The starting design was a 68-residue helical minibinder set against the strands and neighbouring loops of its target, a DUF3168 domain-containing protein from the canis group.

Target sequence: MTNITKEIFNSIIKLFKSNNNLTNTITDIYDVIPNKVSLPYIYIYISNLKTLNTFNSNMLKIQLSCKIYCYQSNTLYTILNLITDLLVNHKSDIPNFEYEIAPEYSYNTNQHNEIAYALLNFTILAKKTHVNTTTN

Starting binder sequence: PNFSVKKVVEIVKKYKAMEVFPLPDFMDELMEKAGMTEDQAEFVYIYFFIQGKDELTDEAIAKIDALQ

Structure prediction before any mutation:
């Protein structure tokens, strides 16, 4: 994982953790799941990473996934709405890098043993700005 | 069409011993090594790790087998 990829990933986690409505609804957001968990929780991870090598482009296409587990379907949809609102309204907060969260997202939901869960997918396009400028 | 109950039991025991839970690896192992569908693997995760069924009792093994 590149340094900028890690910074973008941590920025998304920070975004989720900074929203009081979300943090009051869930018990935790994990990038590493402990063996014992409390619901509701969000697990966020990078599901795919692709670099775009063009003439002048240092672009990354980062696909992120959130798995969300809840006791109730209404709580699950509340969490999905909070996350998608945060993603749509978010602006890059990393120095020397621009990233854009694509407005398109997708999710599916299911239920086993009265546990409701979802997989939410979204994409980040990242581009370096003024970092490692080559003066050759 | 069927998965290996023996492989599922082995995988559950392996991941129960871990301090952190690598969920994507767990799901991939259930699907690729035991032959489970994604839906069946989600049930196993929920049953053993979210709902905390820590022992592989005859009841637990029967629940795994019933997914077939």

Binder helix 3 lay across the strands, where its E42 formed a salt bridge with target K67 and its I46 and I50 met a patch of aromatic and aliphatic side chains. The binder loop after helix 1 followed target residues V32 to N35, and helix 2 rested on target Y43 and Y45. All structures and binding effects described here were predicted by a model, not measured in a laboratory.

## Trial 1: F21E/E42D

With F21E/E42D, predicted affinity decreased sharply. Binder E21 kept the backbone hydrogen bond to target I33 but lost the ring's packing there. Binder D42 still paired with target K67, yet no longer hydrogen-bonded to target Y69, probably because aspartate is one carbon shorter. Either loss could have mattered, and the starting design was retained.

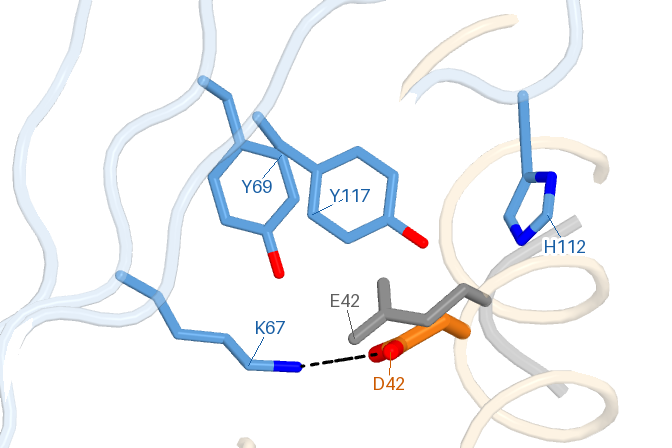
E42D is shown with the old side chain in gray, the new one in orange, and target K67, Y69, H112 and Y117 in blue. These views use one predicted model apiece and draw its polar contacts as dashes; the text follows the consensus of the predictions, so the two can differ.

## Trial 2: I50A

I50A ranked worse than the starting design and was dropped. Isoleucine had nestled against target L39 and Y69, whereas alanine only grazed target V37 and L39. A methyl group was probably too small to cover this hydrophobic patch.

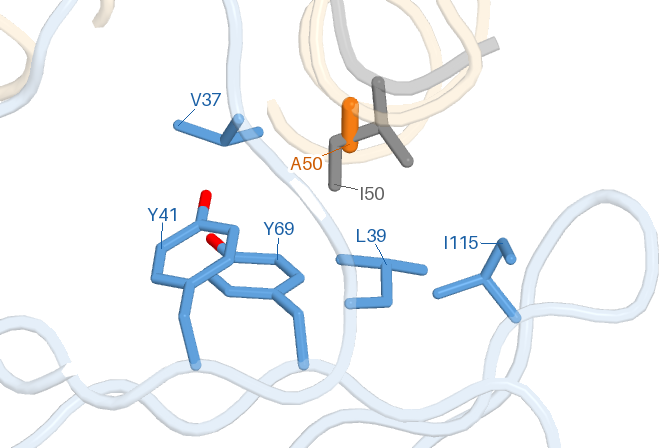
I50A is shown beside target V37, L39, Y41, Y69 and I115.

## Trial 3: F21Y/E42Y

Predicted affinity was much lower for F21Y/E42Y, so neither replacement was kept. Binder Y21 preserved the contacts with target I33. Binder Y42 traded the salt bridge to target K67 for a hydrogen bond and packing, and lost its hold on target Y69 and Y117. Position 42 was thus the likelier cause, although the pair was not separated.

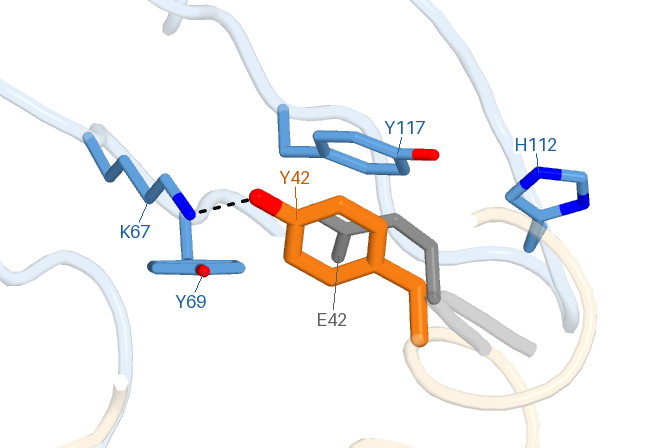
E42Y is shown among target K67, Y69, H112 and Y117.

## Trial 4: E19L/Q51Y

E19L/Q51Y lowered predicted affinity, leaving the starting design in place. Binder position 19 only brushed the target in either form. Binder Y51 leaned on target I115 but gave up glutamine's hydrogen bonds to target N113, while binder D39 lost a hydrogen bond to target H112. The new packing may not have repaid these polar losses.

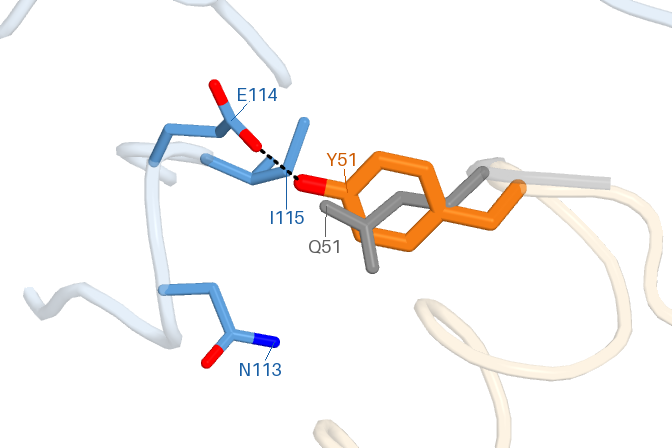
Q51Y is shown next to target N113, E114 and I115.

## Trial 5: V20R

V20R increased predicted affinity and became the best design so far. Valine had rested against target V32. Arginine hydrogen-bonded to that residue's backbone and lay against target P34, plausibly benefiting from a polar tip on a long aliphatic stem. Elsewhere, binder L23 exchanged packing on target I33 for a backbone hydrogen bond to target Y43, and binder F49 met target N35.

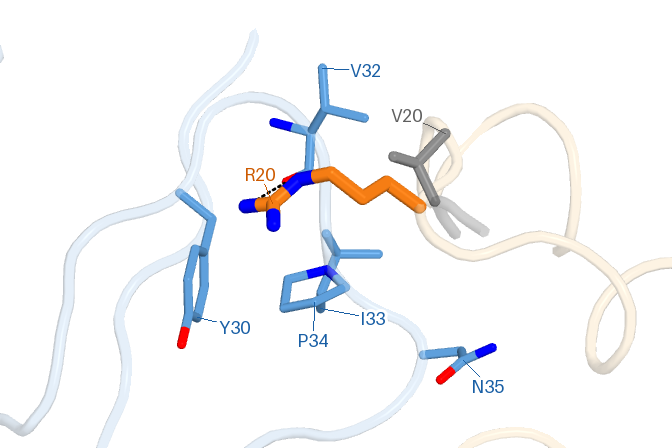
V20R is shown along target V32, I33, P34 and N35.

## Trial 6: D39S/E42V/F49Y

Adding D39S/E42V/F49Y made the design rank far worse, and all three were discarded. The binder could not be placed reliably, so its new contacts were unknown. Previously, binder D39 had hydrogen-bonded to target N110 and H112, binder E42 had paired with target K67, and binder F49 had touched target N35. Removing both carboxylates may have undone the polar anchoring of helix 3.

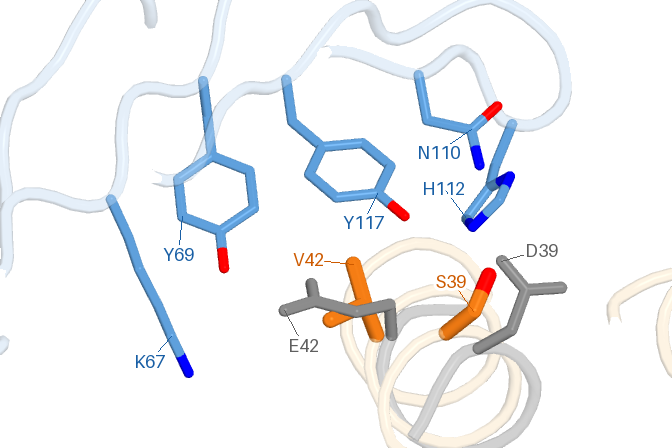
E42V and D39S are shown with target K67, Y69, N110, H112 and Y117.

## Trial 7: Y47D

Y47D caused a large decrease in predicted affinity and was not kept. The tyrosine had scarcely reached target N113, while aspartate hydrogen-bonded to target H112 and pressed against it. However, the backbones of binder K16, L23 and D39 lost hydrogen bonds to target N35, Y43 and H112, respectively. A local gain apparently came at the expense of the wider fit.

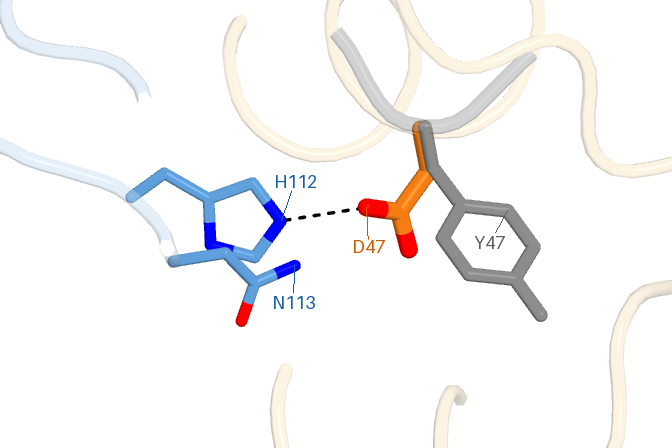
Y47D is shown near target H112 and N113.

## Trial 8: E42F

E42F ranked far worse than the V20R design, which remained the best so far. No dependable binding arrangement emerged. Phenylalanine can supply neither glutamate's salt bridge to target K67 nor its hydrogen bond to target Y69, and the ring may also have been too bulky. As a lone replacement, it tied the loss directly to binder position 42.

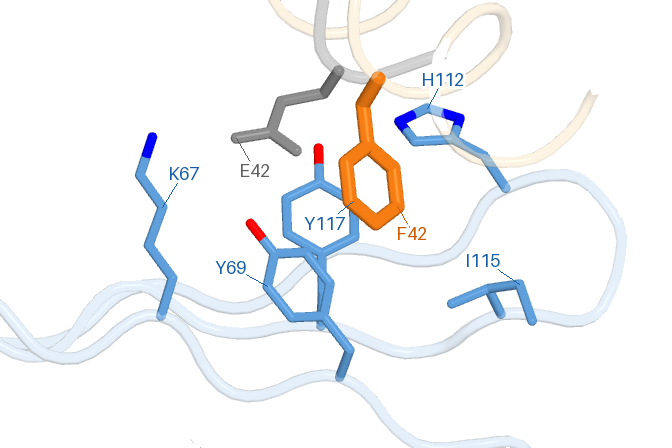
E42F is shown amid target K67, Y69, H112, I115 and Y117.

## Trial 9: P24N/D39E

Predicted affinity was higher with P24N/D39E, and both replacements joined V20R. Binder N24 kept the packing against target Y43 and Y45 and added a backbone hydrogen bond to the former, perhaps because asparagine has the backbone NH that proline lacks. Binder E39 still hydrogen-bonded to target N110 but now packed against target H112 instead of bonding to it. Binder L23 also gained contact with target I33 and Y69, although binder F21 lost its packing on target I33. The benefit could not be assigned to either replacement alone.

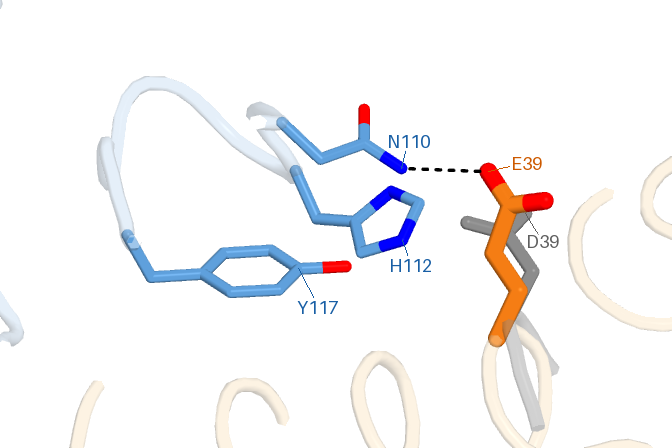
D39E is shown facing target N110, H112 and Y117.

## Trial 10: K16F/F21L

K16F/F21L ranked much worse than the best design so far and was set aside. Binder F16 lost the backbone hydrogen bond to target N35, while binder L21 maintained the one to target I33. Nearby, binder L23 lost its bond to target Y43 and its packing on target Y69. Other contacts formed, so the loop may have settled differently, but the contacts did not clearly explain so large a decrease.

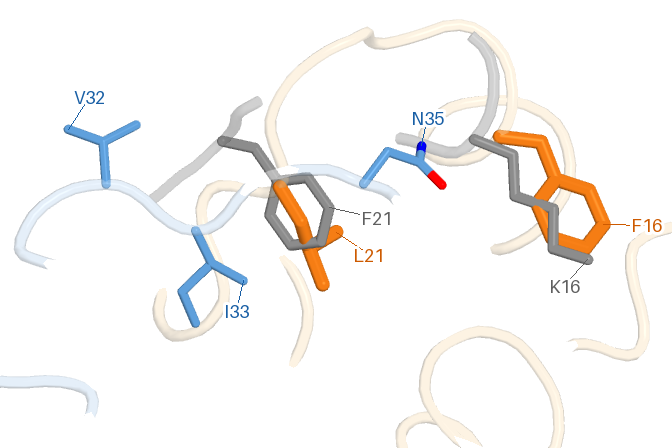
F21L and K16F are shown with target V32, I33 and N35.

## Trial 11: M18F/E42P

For M18F/E42P, predicted affinity was far lower, and the pair was rejected. The position of the bound variant was too uncertain to interpret. Proline removed the charge facing target K67 and probably disturbed binder helix 3 as well. Binder M18 had hydrogen-bonded to target N35 through its backbone, and the effect of replacing it could not be separated.

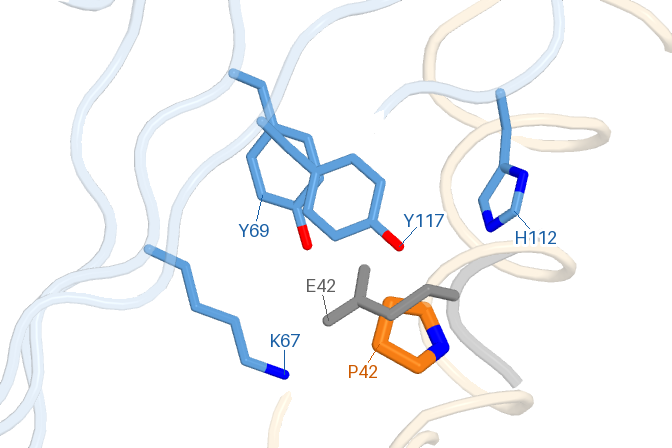
E42P is shown with the variant laid onto the earlier design's pose, beside target K67, Y69, H112 and Y117.

## Trial 12: Q51L

Q51L left predicted affinity essentially unchanged, so glutamine stayed. Leucine lost the hydrogen bond to target N113 but still touched that residue and also reached target I115. Added hydrophobic contact seems to have roughly balanced the polar loss.

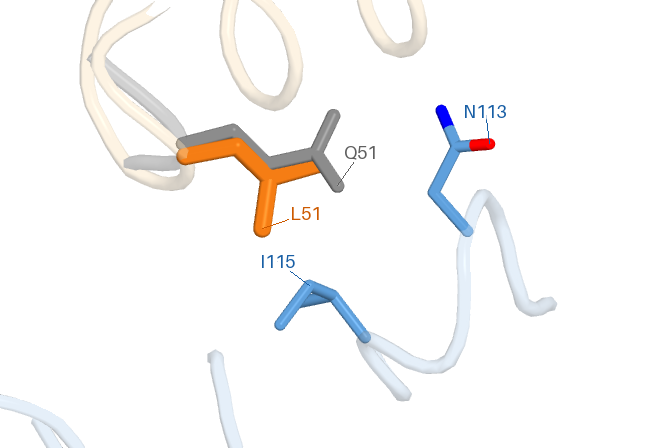
Q51L is shown alongside target N113 and I115.

## Trial 13: E19D/P22F/F43L

With E19D/P22F/F43L, the design ranked better, and all three were carried forward. Binder D19 retained the backbone hydrogen bond that E19 had by then formed with target N35. Binder F22 settled against target V32, which proline had only skimmed, and binder L43 kept contact with target H112 while leaving target N113.

Around them, binder R20 shifted its packing from target P34 to V32 and binder E39 gained a hydrogen bond to target H112, though binder I46 lost some packing. Better coverage of target V32 was a plausible source of the gain, but no variant isolated it.

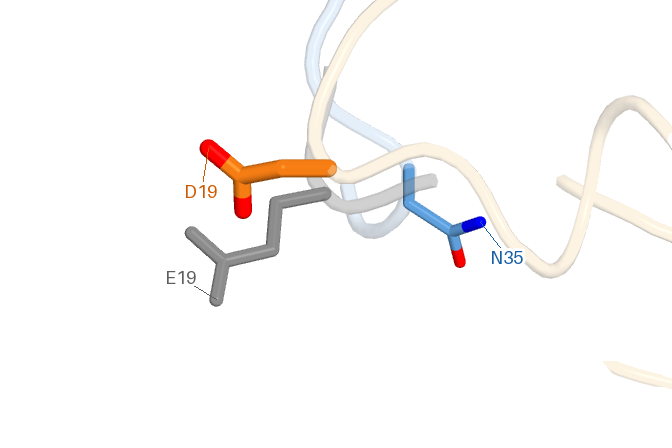
E19D is shown next to target N35.

## Trial 14: F21I/K63H

Predicted affinity decreased with F21I/K63H, and neither was adopted. In the best design so far, binder F21 again lay against target I33, whereas isoleucine kept only the backbone hydrogen bond. Binder position 63 was marginal to the interface before and after, which suggested that losing the ring mattered more.

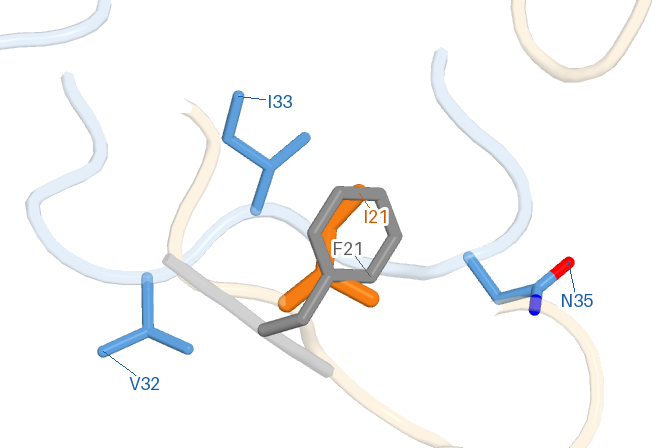
F21I is shown beside target V32, I33 and N35.

## Trial 15: D19E/R20S/N24S

D19E/R20S/N24S ranked far worse and was discarded. Binder E19 kept the backbone bond to target N35, and binder S24 still engaged target Y43 and Y45. Binder S20, however, hardly reached the target loop, where arginine had rested on V32. That shortening may have contributed, along with more distant losses such as the hydrogen bond from binder E39 to target N110.

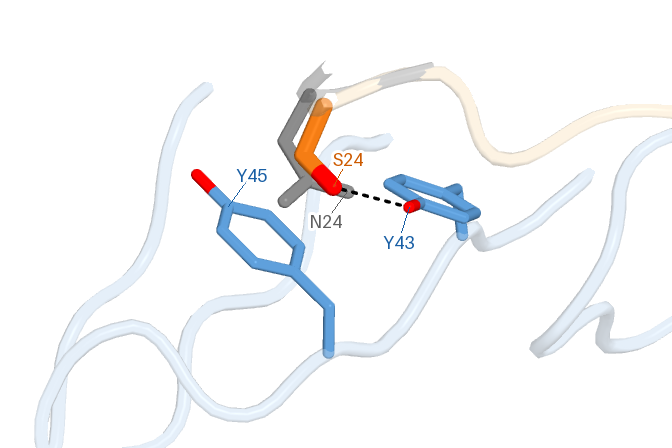
N24S is shown with target Y43 and Y45.

## Trial 16: F49H

F49H ranked about level with the best design so far, which kept its phenylalanine. That ring had leaned on target N35, whereas histidine hydrogen-bonded to the backbone of target P34 and N35 and touched target V37. Meanwhile, binder K16 and M18 lost their backbone bonds to target N35, so the gains and losses may have cancelled.

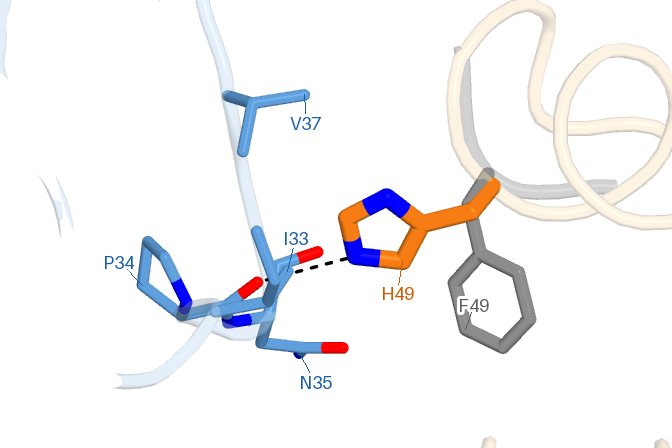
F49H is shown near target I33, P34, N35 and V37.

## Trial 17: I50D/Q51L

I50D/Q51L gave lower predicted affinity and was not carried forward. Binder D50 stayed against target L39 and Y69 and hydrogen-bonded to target Y41, while binder L51 left target N113 for E114 and I115. Because Q51L alone had been neutral in an earlier design, aspartate was the likelier cause. Burying a charge in a hydrophobic patch usually costs more than a hydrogen bond returns.

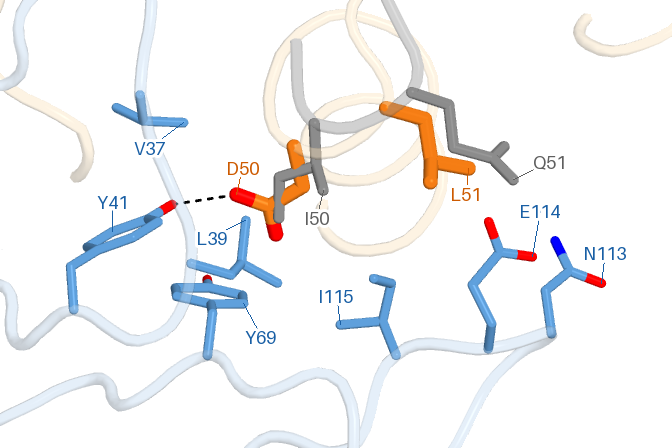
I50D and Q51L are shown with target L39, Y41, Y69, N113, E114 and I115.

## The resulting design

The best design overall carried E19D/V20R/P22F/P24N/D39E/F43L. Its predicted affinity was far higher than that of the starting design, and its interface was modelled with confidence.

Final binder sequence: PNFSVKKVVEIVKKYKAMDRFFLNDFMDELMEKAGMTEEQAELVYIYFFIQGKDELTDEAIAKIDALQ

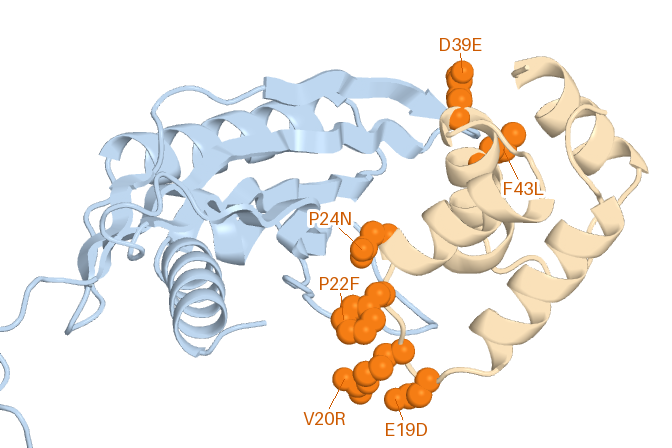
The final complex is shown with the target in pale blue, the binder in pale orange, and side chains that differ from the start as orange spheres.

On binder helix 3, the predictions favored glutamate at position 42, reaching both target K67 and Y69. Every variant that replaced it ranked far worse, although only E42F was tested alone. They also favored a sizeable hydrophobic residue at binder position 50, against target L39 and Y69, and the best designs kept an acidic residue at binder position 39, near target N110 and H112. Binder position 49 accepted phenylalanine or histidine, and position 51 glutamine or leucine.

In the binder loop, the predictions favored arginine at position 20 and phenylalanine at 21, with backbone hydrogen bonds to target I33 and N35. Phenylalanine at binder position 22 and asparagine at 24 were supported only as parts of combinations. The changes to avoid in the binder, by these predictions, were replacing E42, making position 50 small or acidic, putting aspartate at 47, and adding a local contact at the cost of backbone hydrogen bonds across the interface.